# Fitting a helical minibinder to a PucR helix-turn-helix domain

A histidine interrupts a run of leucines along one helix of the target, a PucR C-terminal helix-turn-helix domain-containing protein from Bacillaceae. A 94-residue minibinder was placed against this surface, mainly through its third and fourth helices. All structures and binding outcomes here came from computer prediction, not experiment.

Target: MFAEEIERFLNETLAPLQQESDPNNELEHTLYVYIESNKSAAETAAKLHIHINTLYKRLKKIEKLLQMNFNCPEDNLKIQLACHLKKSLDSSLLA

Starting binder: DIEKAIKAMEAAAESGDDIETLIEYALEILEEMVDELEDEDEEAAEKFKELVDSLKSLFKEFKENKASKKLQQIFLFVVIKILEQLEEIIEKKN

Co-folded model of the target and the binder:
Amino acid sequence: MFAEEIERFLNETLAPLQQESDPNNELEHTLYVYIESNKSAAETAAKLHIHINTLYKRLKKIEKLLQMNFNCPEDNLKIQLACHLKKSLDSSLLA
Amino acid sequence: DIEKAIKAMEAAAESGDDIETLIEYALEILEEMVDELEDEDEEAAEKFKELVDSLKSLFKEFKENKASKKLQQIFLFVVIKILEQLEEIIEKKN
């Protein structure tokens, strides 16, 4: 029961980034680094080795694909939880 | 008894009352289990400690921004899942 609810939450939240519209998972990776960097645009751009203008374009595209607003508190909390959970699953901590 | 604590939290989470208190309790248990794992596998414990620190920081934001009860329930389920996985890891090492 809990595993199904967690999986549904993760799929509903992140699935638009895991489709063909994001080849090579560029936007998904950008989002993870952004959350890891405490939503610091400067730190994120440095870690990804991209210009900050490129980062802002990616973040805007991510918001459009997810139909979310990072300035909306509930959306912000939801995406952070989903990213931490997905990272834990991918690193096999939760395998 | 950790299994009894997990089952009690799962039952209470369905009621929807005091979910924030349950999250605090679950995070405390998780911290204690990470401390136990550190004695047996310091490298694994360090990774779990980073995750716990991130979840505690996120929980502060949940409280400050008055996260919805549904999102709070999902948070609690995630912490419980981590507790179950960590319990399995510790049991294998004993």

Every change was made in the binder, and each variant was built on and compared with the working design, the best found up to that point.

## L51D/L71F

Binder L51 grazed target S88 and L93, while L71 lay against target F9, L77 and K78. The variant was a far poorer predicted binder. F71 lost target L77, D51 only brushed target H84 and K87, and contacts elsewhere broke. A charge near the target's leucines may have been costly, though the changes were not separated.

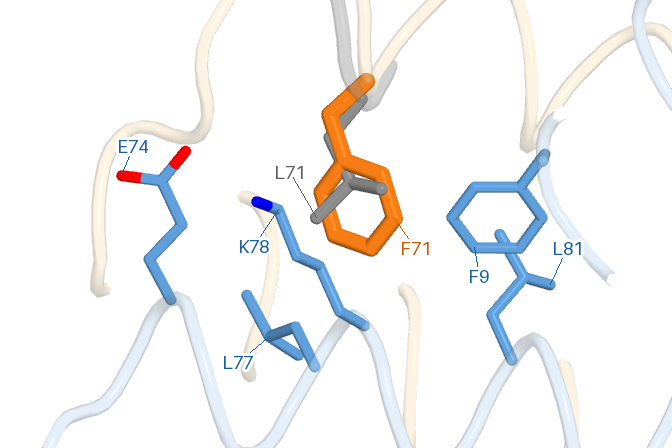
L71F beside target F9, L77 and K78, with the old side chain gray, the new one orange and target residues blue. These views use one predicted model apiece and draw its polar contacts as dashes; a bond that most other predictions lack is treated as absent in the text.

## E61D/F75Y

Binder E61 formed a salt bridge with target K39 and a hydrogen bond to target Q80; F75 touched target L81. Predicted binding hardly moved. Y75 kept its contact, and the shorter D61 lost both polar links, suggesting that they contributed little.

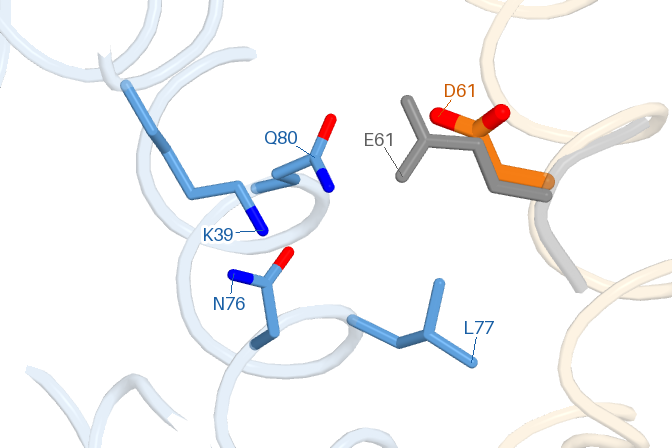
E61D with target K39, N76, L77 and Q80.

## L58F/A67P/S68A

Binder L58 rested on target Q80 and L81, A67 skimmed target E74 and L77, and S68 hydrogen-bonded to that E74. This variant scored below the working design. F58 additionally reached target L77 and H84, but A68 made no hydrogen bonds. Losing that loop anchor may have outweighed the extra packing.

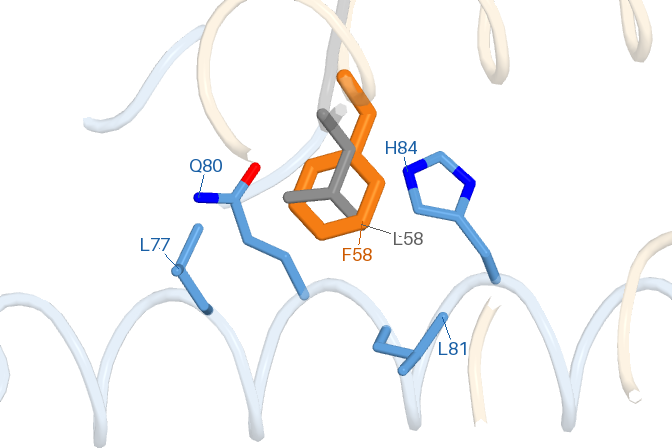
L58F with target L77, Q80, L81 and H84.

## S68N/L71E

These changes replaced the serine bonded to target E74 and the leucine covering target F9, L77 and K78. By the model, the variant was much less likely to bind, and it could not be placed reliably. Burying glutamate in a largely hydrophobic patch was a plausible cause, but no dependable contacts were available to check.

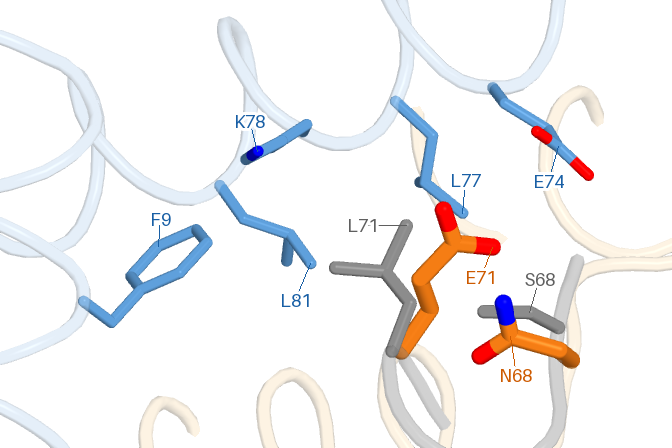
L71E and S68N with target F9, E74, L77 and K78.

## S54F/L71F/F77Y

Binder S54 scarcely reached target H84, L71 covered target F9, L77 and K78, and F77 met target F2, E5 and I6. The result was a better predicted binder and became the working design. F54 spread across target Q80, L81 and H84, F71 settled on target L77, K78 and L81, and Y77 kept the old contacts. The new rings probably buried more of the target's leucine-rich helix, although none was tested alone.

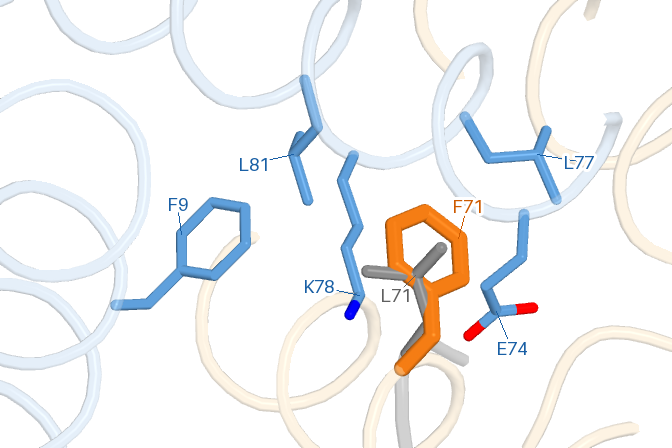
L71F with target F9, L77, K78 and L81.

## E10N/A67S

Binder E10 leaned on target F2, and A67 lay just within reach of target E74 and L77. The pair scored below the working design. Both new residues kept the same partners, so the contacts did not explain the drop.

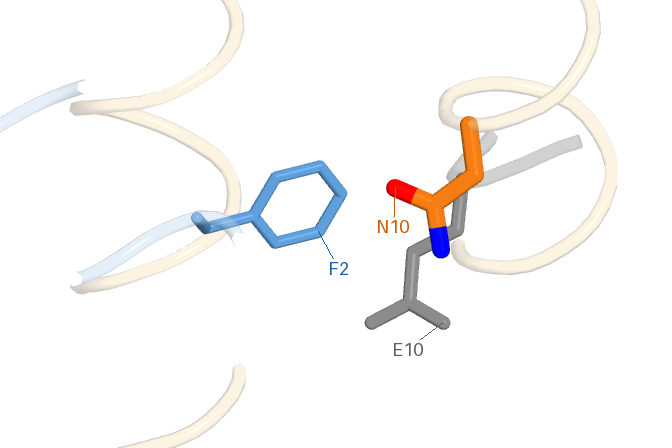
E10N beside target F2.

## L51W/F54T/F71Y

Binder L51 lightly touched target S88 and L93, while F54 and F71 covered the target helix from L77 to H84. Predicted binding fell sharply. W51 packed against target H84, L85 and S88, hydrogen-bonding to the serine, but T54 retained only target H84 and Y71 shifted to target F9 and K78. Both had left target L81, a loss the tryptophan apparently could not offset.

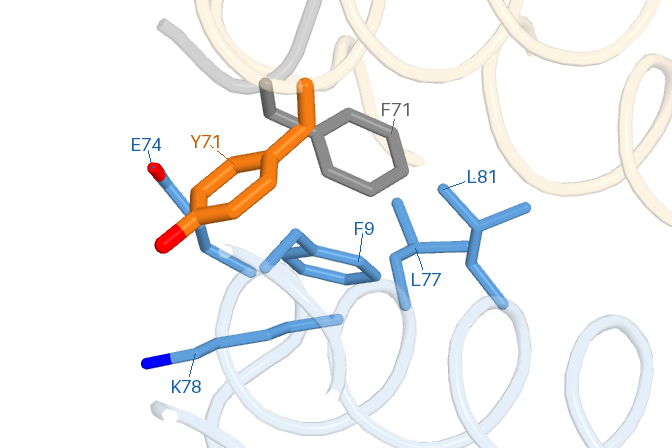
F71Y with target F9, L77, K78 and L81.

## K66P/K81Y

Binder K66 sat in a loop without a lasting target contact, and K81 touched target I6. The model made this variant more likely to bind, and it became the working design. Y81 spanned target I6 and L94, while binder E10 and E84 gained target M1 and binder F48 gained target L94. The ring may have helped engage both ends of the target chain. P66 made no steady contact but could have stiffened its loop.

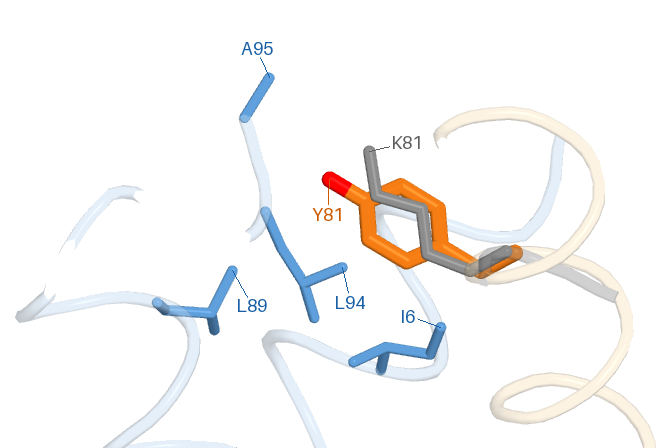
K81Y with target I6, L89, L94 and A95.

## F54E/Q85L

Binder F54 covered target Q80, L81 and H84; Q85 touched target L94 and hydrogen-bonded to the backbone of target A95. The variant scored far below the working design. E54 hydrogen-bonded to target H84 but abandoned its other partners, and L85 lost the backbone bond. A polar link was probably a poor trade for the ring's broad cover.

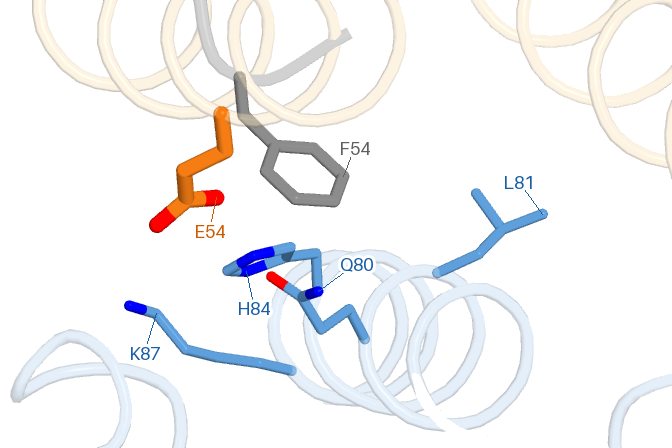
F54E with target Q80, L81, H84 and K87.

## E10Q/Y77F

Binder E10 contacted target M1 and F2, and Y77 contacted target F2 and E5. The variant scored about level with the working design. Both replacements kept those partners, suggesting that neither the glutamate's charge nor the tyrosine's hydroxyl was essential.

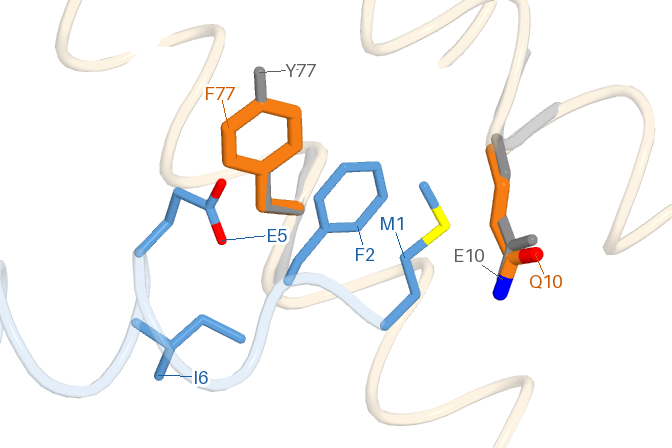
Y77F and E10Q with target M1, F2, E5 and I6.

## K47R/I74M/Q85K

Binder K47 lay on target L93, I74 on target F9, and Q85 against target L94 and A95. Binding was predicted to be much the same. R47 added a hydrogen bond to target S91 and M74 extended to target E5 and I6, while K85 lost the backbone bond. Gains and losses may have cancelled.

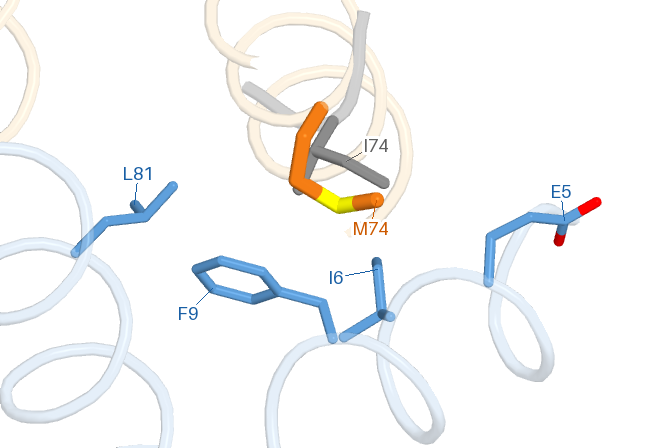
I74M with target E5, I6, F9 and L81.

## L51R/F62M

Binder L51 sat loosely beside target S88 and L93, and F62 pressed on target L77. These changes gave a poorer predicted binder. M62 kept its partner, but R51 made only glancing contacts, and binder F48 lost target L93 and L94. The long, charged arginine may have disturbed this nonpolar corner.

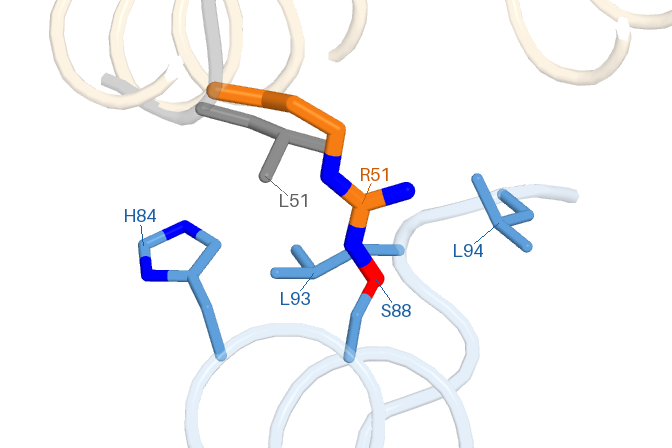
L51R with target H84, S88, L93 and L94.

## E10K/F48T

Binder E10 met target M1 and F2, while F48 held target L93 and L94. By the model, binding became less likely. K10 lost target M1, and the small T48 only skimmed target L93. The hold on both ends of the target seemed to have loosened.

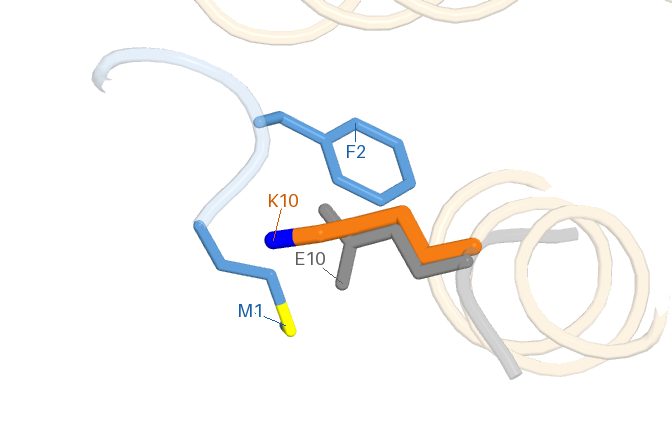
E10K with target M1 and F2.

## E10T/K47R/Y77I

Binder E10 touched target M1 and F2, K47 touched target L93, and Y77 touched target F2 and E5. The combination scored below the working design. R47 hydrogen-bonded to target S91, but T10 and I77 retained only target F2. These shorter, branched side chains probably covered the target's N-terminus less well.

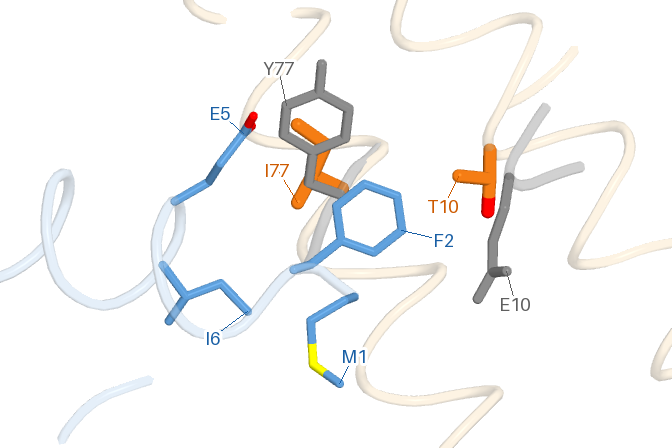
Y77I and E10T with target M1, F2, E5 and I6.

## E10K/E84L

Both binder glutamates contacted target M1, E84 through a hydrogen bond to its backbone, and E10 also met target F2. The variant was a poorer predicted binder. K10 and L84 each touched only target F2, so releasing the target's first residue was a likely cost.

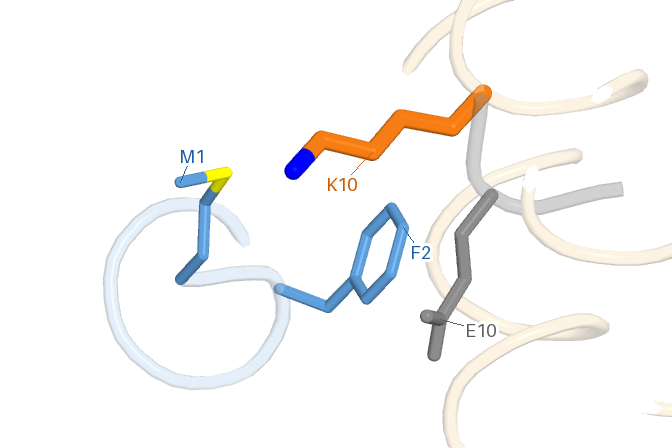
E10K beside target M1 and F2.

## F75L/Y77R

Binder F75 rested on target L81, and Y77 on target F2 and E5. Predicted binding declined. L75 kept its contact; R77 formed a salt bridge with target E5 but left target F2. The charge pair apparently could not replace ring-to-ring packing.

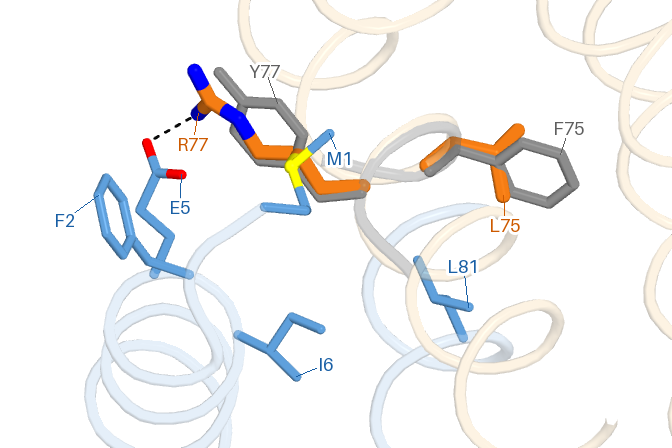
Y77R and F75L with target F2, E5, I6 and L81.

## E61S/V78Y/E84L

Binder E61 hydrogen-bonded to target N76 and touched target L77, V78 nestled among target I6, L81 and L85, and E84 bonded to target M1. This variant was far less likely to bind, by the model. Both hydrogen bonds disappeared. Y78 added target H84, yet contacts at both ends of the target were lost, hinting that its bulk wedged the surfaces apart.

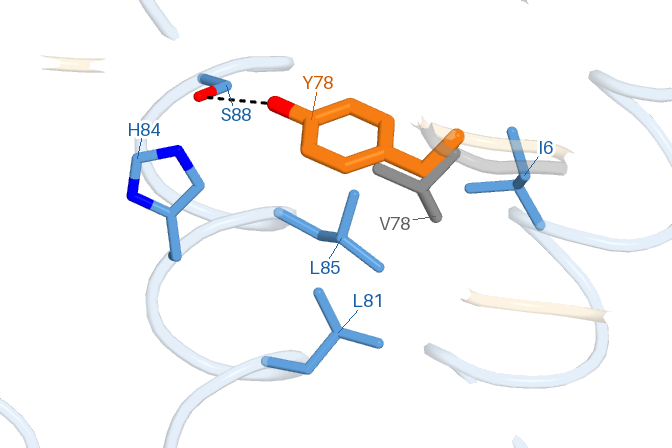
V78Y with target I6, L81, H84 and L85.

## A44L/K47L/I89D

Binder K47 packed against target L93, which A44 and I89 only brushed. The prediction was essentially unchanged. L44 and L47 kept similar contacts and D89 made no lasting ones, consistent with a tolerant rim.

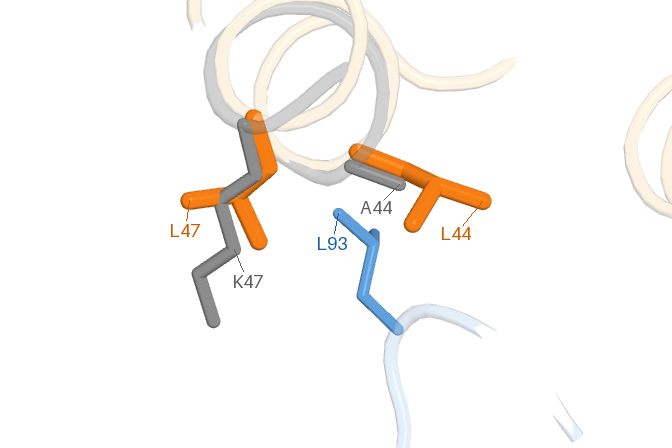
K47L and A44L beside target L93.

## The final design

The best design carried S54F/K66P/L71F/F77Y/K81Y. It was a far better predicted binder than the start, with a confidently modelled interface.

Final binder: DIEKAIKAMEAAAESGDDIETLIEYALEILEEMVDELEDEDEEAAEKFKELVDFLKSLFKEFKENPASKKFQQIFLYVVIYILEQLEEIIEKKN

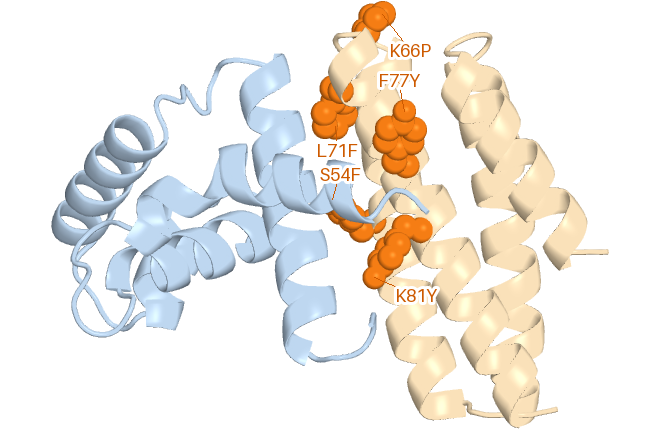
The final complex, with the target pale blue, the binder pale orange and side chains that differ from the start as orange spheres.

## What this target wants

The predictions favor a hydrophobic core over target L77, L81, H84 and L85, with phenylalanine at binder positions 54 and 71, support from L58, F62 and F75, and a compact valine at 78. At the target's two ends they favor rings: binder 77 against target F2, 81 between target I6 and L94, and 48 against target L93 and L94. Favored polar anchors are binder S68 to target E74, binder E84 to target M1, and a glutamate or glutamine at 10.

The predictions argue against charge at binder 51, 54 or 71, extra bulk at 78, and trading a ring for an isolated hydrogen bond or salt bridge. Because changes always came in groups, these preferences remain inferences.